Mutations in a minibinder designed against a FAS1-like dehydratase domain

The binder covers a surface of an Actinomycetes FAS1-like dehydratase domain-containing protein made up of an exposed strand edge, short helices and the loops between them. Two strands of the 93-residue binder pair with the target's backbone, while two helices lie over the adjoining surface.

Target sequence: MAARGAGGGRGVSGADWDQQLADLVGAVGTRLRERTDTVERRHLEDFLAAVDEVDPGSADDEVPPTYVACFLDEPPPLPEAWACGHGWLNGGDRFEHHHPVRVGDTLTSATRLVDVVGKEGRSGRMAILTFETDFVDAEGRTAVRHVGTRIRR

Starting binder sequence: GPLIIEFVFFALFDDDGNISLDVNVPGPNGTLEFEAEGVTDIQYLAPLYIMQNLVMAEEETDPEEKERLKQKALRAAKKNFDEDVVEALKKFI

The predicted pose of the binder on its target:
Amino acid sequence: MAARGAGGGRGVSGADWDQQLADLVGAVGTRLRERTDTVERRHLEDFLAAVDEVDPGSADDEVPPTYVACFLDEPPPLPEAWACGHGWLNGGDRFEHHHPVRVGDTLTSATRLVDVVGKEGRSGRMAILTFETDFVDAEGRTAVRHVGTRIRR
Amino acid sequence: GPLIIEFVFFALFDDDGNISLDVNVPGPNGTLEFEAEGVTDIQYLAPLYIMQNLVMAEEETDPEEKERLKQKALRAAKKNFDEDVVEALKKFI
Repeated sequence: MAARGAGGGRGVSGADWDQQLADLVGAVGTRLRERTDTVERRHLEDFLAAVDEVDPGSADDEVPPTYVACFLDEPPPLPEAWACGHGWLNGGDRFEHHHPVRVGDTLTSATRLVDVVGKEGRSGRMAILTFETDFVDAEGRTAVRHVGTRIRR
Repeated sequence: GPLIIEFVFFALFDDDGNISLDVNVPGPNGTLEFEAEGVTDIQYLAPLYIMQNLVMAEEETDPEEKERLKQKALRAAKKNFDEDVVEALKKFI
């Protein structure tokens, strides 16, 4: 796995990078492992303590909007991405909340690679990956949609 | 429509799983800028929670609730980051 891993993108020739990027682009549409996660009271309480939340919580044990991030696989376990460049950057997060999530809810999700764009700038070459994750509740509704921008370089 | 929480910050994950932050978020009162090294998994999640509260505060019309949301962001920052980060956040909000 580590043919040119040391030194990040610095040690990679243009031809190697072009091939790595092409393989990554070919992975667009890949669906990562499916997860089923249950919102557990202790886990929510541990999260709230870690962010110094002093309010007793919302009605009906609703979780904070960004809480579902704890159910994402980070960095994404996509082999083609790990093979392209060296190292991960988190380049942004978007959370869309359509339905409340509460203690006791079960969410099913699978992250998908939906786009890859190669860029070259003054700081070097990078691959910008867009991942989407729908957190689907037991009623079959997408409660939260996450869009993550992740970068390999 | 749905509540949208969206922002950009940079986190680096090295080969050993070490995380560092390089936050640069523009806002009406200036740019929130800070760096943090040796960030734990829970500290990586803290910026998400911080920005959640700031986005909600921006949309909030009740001044008391708006201030309450800003204080949630400050408390999370105090819990997870050094004083310079907290001071930067105070200037930003």

All structures are computed, and every effect comes from comparing predictions rather than from measurement. Each variant is made from the reference, the best design so far, and judged against it. All mutations are in the binder.

(1) P2M/L3Y is predicted to be neutral for binding. At the start of the binder's first strand, methionine rests on target H98 as proline did. Tyrosine keeps the contact with target P65 and the backbone pairing with H97, trading a second hydrogen bond to H97 for packing against it. The starting design remains the reference.

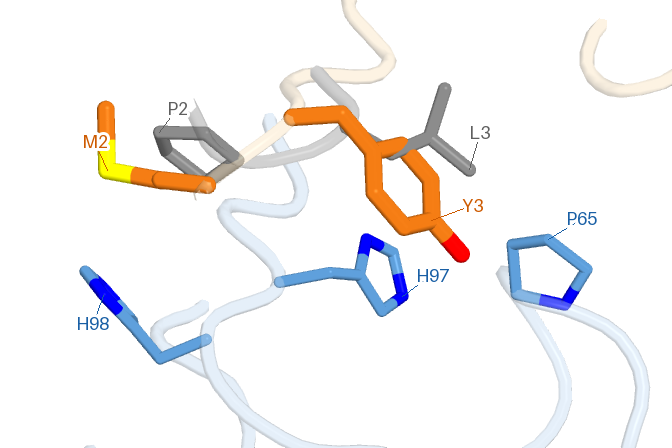
P2M/L3Y beside target P65, H97 and H98, with old side chains in gray, new ones in orange and target residues in blue. In every panel, a dashed line is a polar contact in that particular model; a bond that most other predictions lack is treated as absent in the text.

(2) For I4Y, the prediction is that binding deteriorates. Tyrosine lies against target R94 and E96 just as isoleucine does in the first strand, so the contacts do not explain the loss. The β-branched isoleucine may simply suit this strand position better, and it is retained.

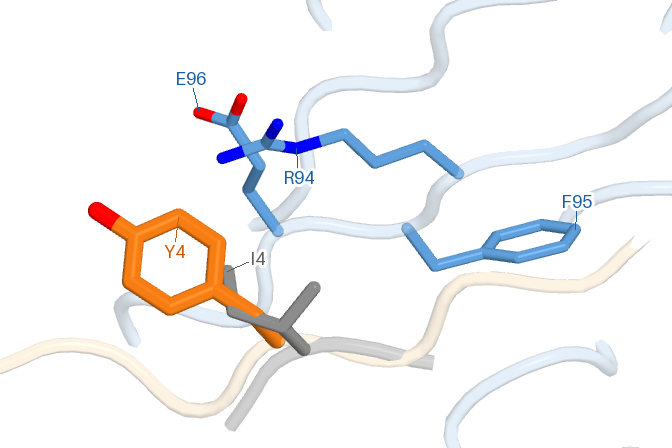
I4Y with target R94, F95 and E96.

(3) Once F13Y is in the sequence, affinity is expected to be lower. The ring, on the second strand, still packs against target P75 and W88, and its new hydroxyl bonds to target E74. Farther away, binder K72 loses its salt bridge to target D55, and binder R75 its contact with target V54. Those losses, or the cost of taking a hydroxyl out of water, may outweigh the new bond.

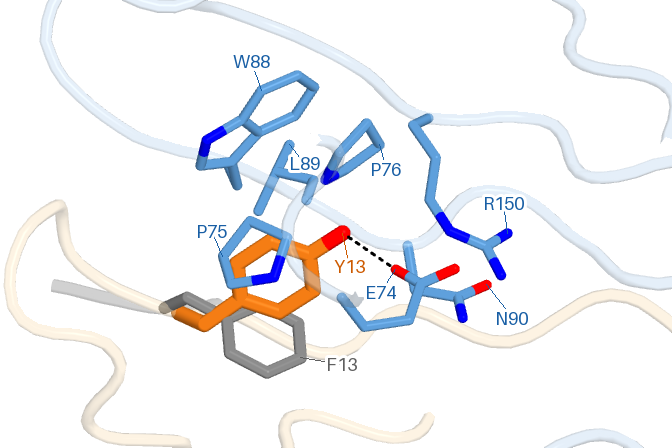
F13Y with target E74, P75, W88 and N90.

(4) The F13A variant's modelled grip on the target is looser than before. Alanine preserves backbone pairing and some packing with target W88 but no longer reaches P75. Binder F10 also loses contact with target G91, and binder Y44 its hydrogen bond to target N90. Together with F13Y, this suggests that the site prefers a large, wholly nonpolar ring, and F13 stays.

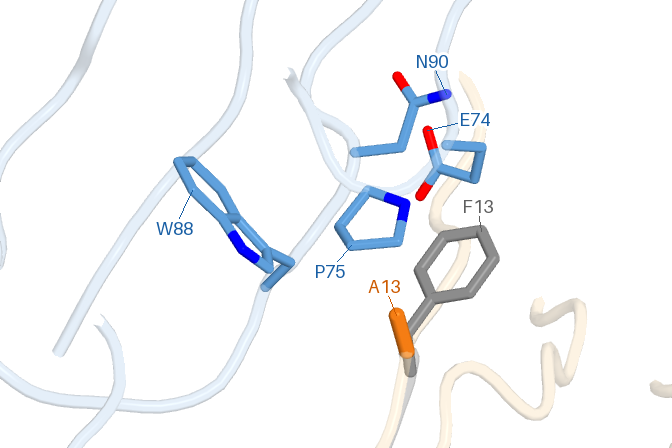
F13A with target E74, P75, W88 and N90.

(5) The R75K variant is predicted to bind the target about equally well. Arginine, on the second helix, bonds to the backbone of target D52 and lies against D52 and V54, whereas lysine keeps only the packing on D52. The extra contacts of arginine seem to add little, and the reference is unchanged.

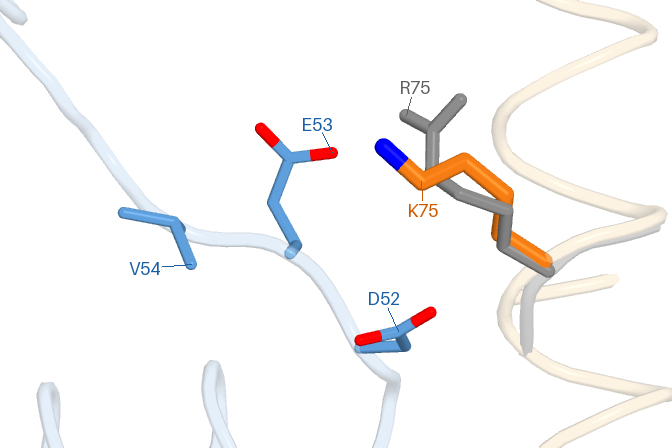
R75K with target D52, E53 and V54.

(6) L48K, when compared with the reference, produces tighter predicted binding. Leucine on the first helix only grazes target T66, A69 and D93. Lysine forms a salt bridge with D93, and binder Y44 gains packing and a hydrogen bond with target E74. Pairing with the acid apparently outweighs the like charge of nearby target R150. L48K enters the reference.

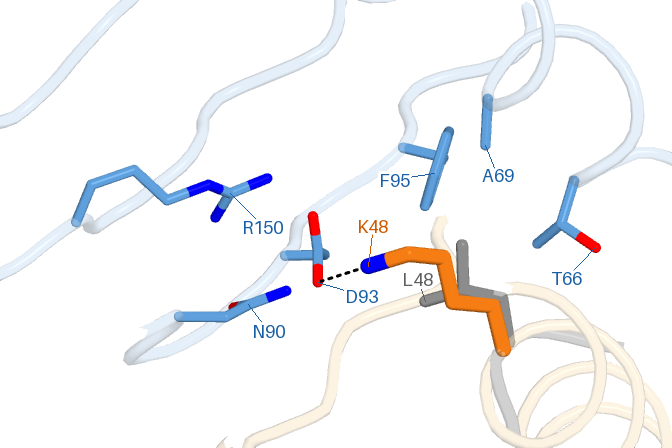
L48K with target T66, A69, D93 and R150.

(7) A76M is predicted to be strongly unfavorable for binding. Both side chains meet target V51 from the second helix, but with methionine, binder R75 loses its hold on target D52 and binder N80 its hydrogen bond to the backbone of target A50. The longer side chain probably props the helix away from the surface. Alanine is kept.

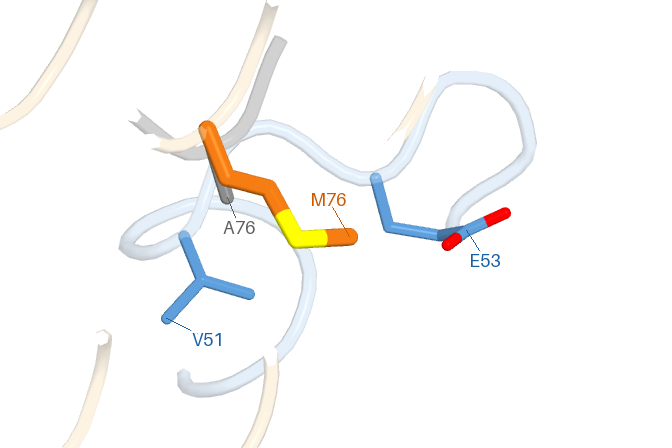
A76M with target V51 and E53.

(8) With K79R, the prediction is that binding holds steady. Lysine on the second helix lies against target D52, and arginine adds a salt bridge to it and a hydrogen bond to the backbone of target A49. Competition from water may leave these bonds with little net value. The mutation is not carried forward.

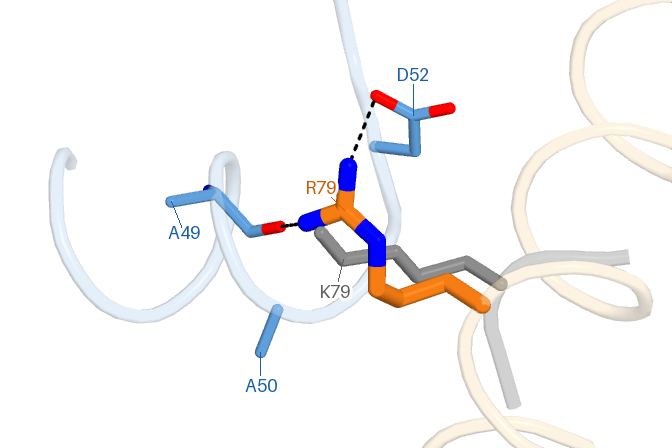
K79R with target A49, A50 and D52.

(9) With I4R in place, computed affinity is lower. Packing against target R94 and E96 disappears, and the new positive charge sits close to R94. Binder E6 also loses its salt bridge to R94, and binder L3 one hydrogen bond to target H97. Repulsion plausibly unsettles the strand, although the loss with uncharged tyrosine suggests that shape matters too. I4 stays.

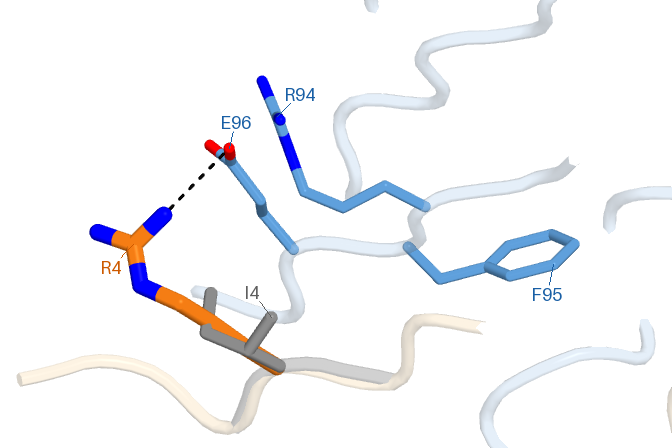
I4R with target R94, F95 and E96.

(10) The Y49M variant's predicted hold on the target is looser than the reference's. From the first helix, methionine reaches the same nonpolar patch as tyrosine, target F47, V51 and P64, but cannot supply the hydrogen bond to target E53. Binder R75 also loses its bond to the target D52 backbone. Nonpolar contact alone appears insufficient, and Y49 is retained.

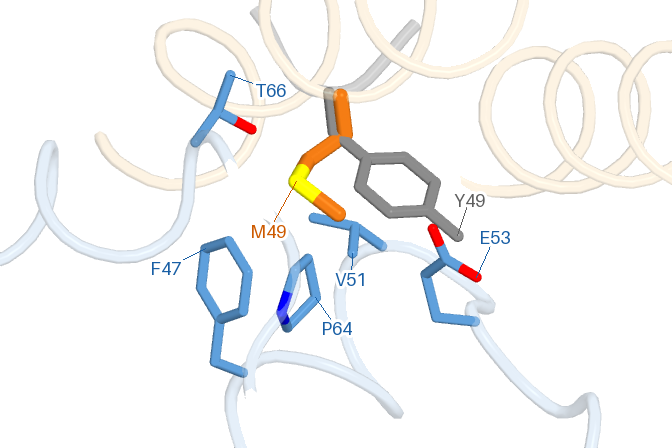
Y49M with target F47, V51, E53 and P64.

(11) Y49V/A76V is expected to bind the target less well. Valine at binder position 49 keeps target F47 and V51 but gives up both P64 and the bond to E53. Valine at position 76 still meets target V51, with more bulk than alanine. Both positions have already proved sensitive, so the loss cannot be assigned to either, and neither mutation is kept.

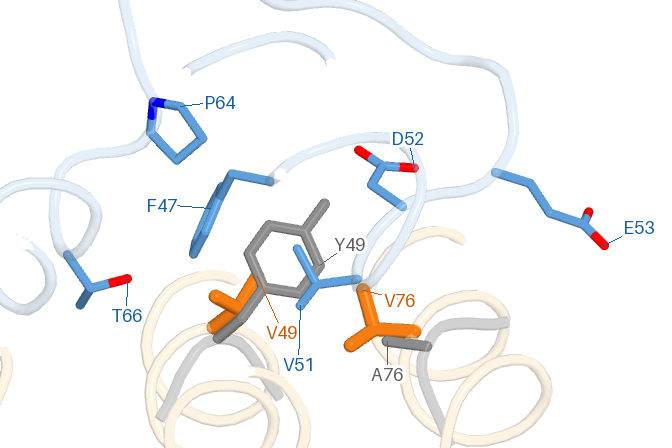
Y49V/A76V with target F47, V51, E53 and P64.

(12) Relative to the reference, D41Y yields tighter modelled binding. Aspartate on the first helix has no persistent target contact, and tyrosine only brushes target A69, L72 and E74. Elsewhere, binder I5 gains packing on target F95 while binder L45 loses it on target A69. These small changes explain little, though removing a negative charge near E74 may help. D41Y joins L48K in the reference.

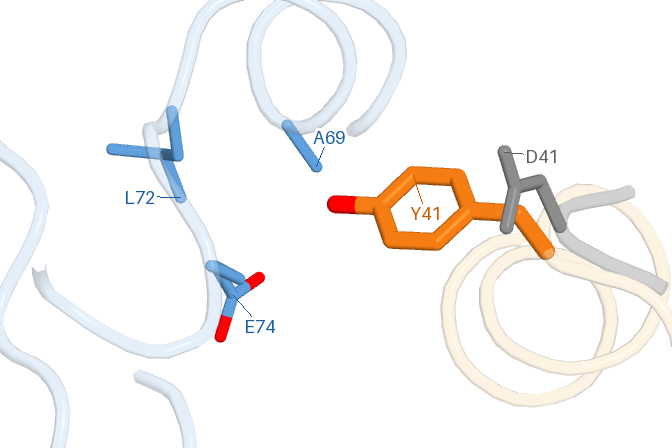
D41Y with target A69, L72 and E74.

(13) F13M/I42E is computed to be highly unfavorable for binding. Methionine retains target P75 and the backbone pairing but no longer packs on W88. On the first helix, glutamate keeps isoleucine's contact with target A50, loses that with F47, and brings a charge to a nonpolar patch. A new salt bridge from binder D15 to target R152 does not compensate. Either mutation could be responsible, and both are dropped.

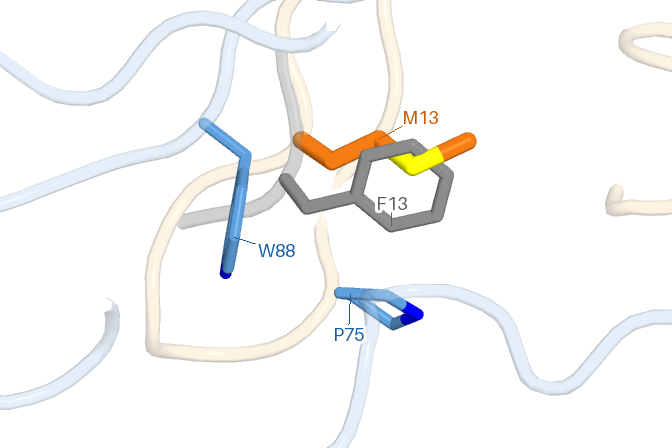
F13M with target P75 and W88.

(14) For L3A, predicted binding holds steady. Alanine gives up the packing on target P65 but keeps both backbone hydrogen bonds with target H97. Since tyrosine is also tolerated, alongside P2M, this position seems to contribute mainly through its backbone. The reference keeps leucine.

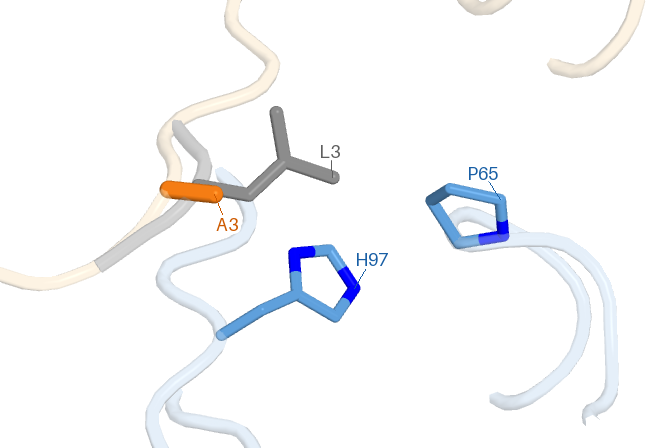
L3A with target P65 and H97.

(15) Once Y44E/A76G is introduced, affinity is predicted to be much lower. Tyrosine on the first helix packs against and bonds to target E74 and N90, whereas glutamate scarcely reaches N90 and may be repelled by E74. Glycine replaces alanine's packing on target V51 with a backbone hydrogen bond, and could also loosen the second helix. The two effects cannot be separated, and the reference stands.

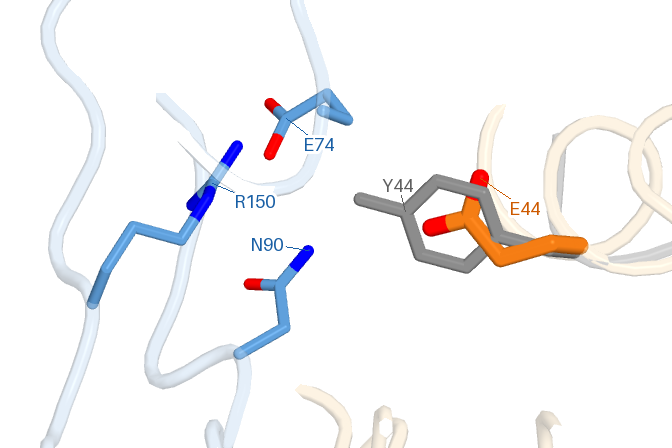
Y44E with target E74, N90 and R150.

(16) The V8N variant's computed grip is no tighter or looser than before. In the loop between the binder's first two strands, valine and asparagine both just skim target G91 and G92. So little contact probably leaves the choice of side chain unimportant, and valine remains.

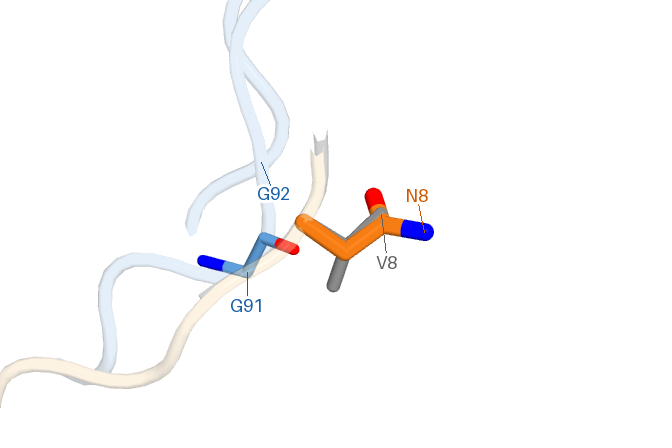
V8N with target G91 and G92.

(17) The L12R variant is expected to bind about as well as the reference. Leucine on the second strand packs against target L89, while arginine makes only glancing contact with L89 and W88. The leucine contact therefore seems dispensable, but arginine offers no advantage and is not adopted.

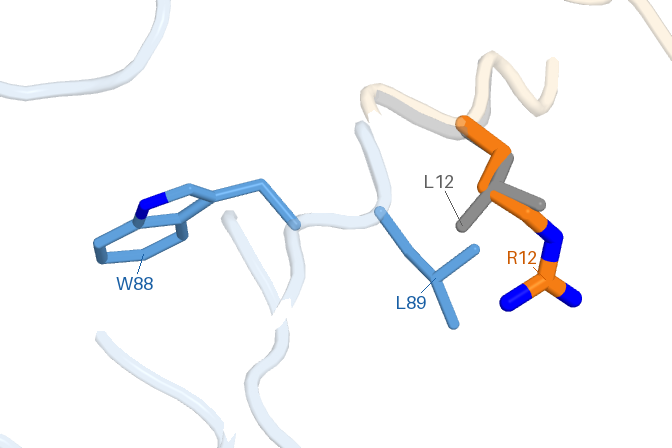
L12R with target W88 and L89.

(18) L12Y/P47M, set against the reference, gives tighter predicted binding. Tyrosine takes over the packing on target L89, and nearby binder D15 gains a hydrogen bond to target H86. Binder L45 regains target A69, although a few contacts are lost elsewhere. Neither proline nor methionine at binder position 47 makes steady target contact, but replacing a proline could stabilize the first helix. Neither mutation can be credited alone, and both are kept.

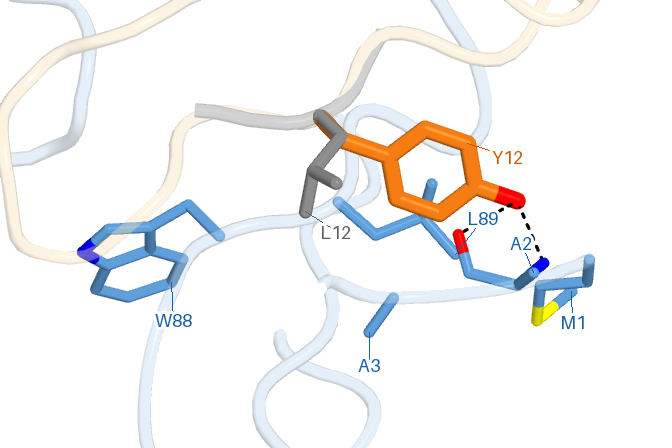
L12Y with target W88 and L89.

The best design overall carries L12Y/D41Y/P47M/L48K. It is predicted to bind far better than the starting design, with a confidently modelled interface.

Final binder sequence: GPLIIEFVFFAYFDDDGNISLDVNVPGPNGTLEFEAEGVTYIQYLAMKYIMQNLVMAEEETDPEEKERLKQKALRAAKKNFDEDVVEALKKFI

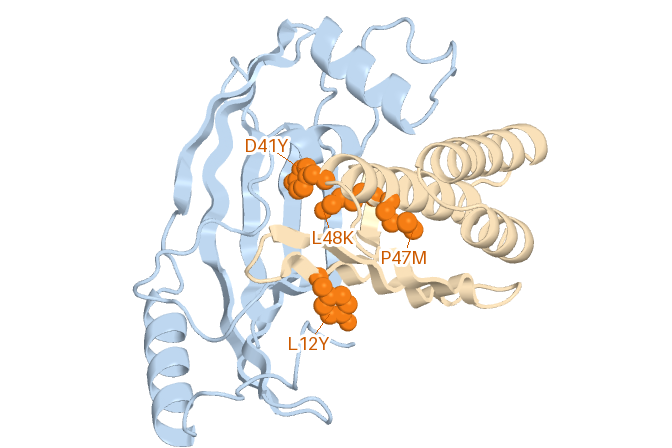
The final complex, with the target in pale blue, the binder in pale orange and side chains that differ from the start as orange spheres.

The predictions favor a binder that pairs its backbone with target W88, N90, D93, F95 and H97. Along this edge, they prefer isoleucine at binder position 4, over target R94 and E96, and phenylalanine at position 13, against target P75. Binder positions 3, 8 and 12 are more permissive.

On the first helix, the predictions favor lysine at position 48 to pair with target D93, and tyrosine over aspartate at position 41, beside target E74. Tyrosine at 49 both covers target F47, V51 and P64 and bonds to E53. Tyrosine at 44, isoleucine at 42 and the pair Y12/M47 are also supported, though only by double mutations. On the second helix, alanine is preferred at 76, against target V51, while lysine and arginine serve about equally at 75 and 79, near target D52.

The changes predicted to weaken binding, and so best avoided, are a positive charge or tyrosine at binder position 4, shortening or hydroxylating the side chain at 13, removing the tyrosine at 49, and adding bulk at 76. Glutamate at 42 or 44 is also suspect. An added hydrogen bond or salt bridge does not by itself ensure a predicted gain.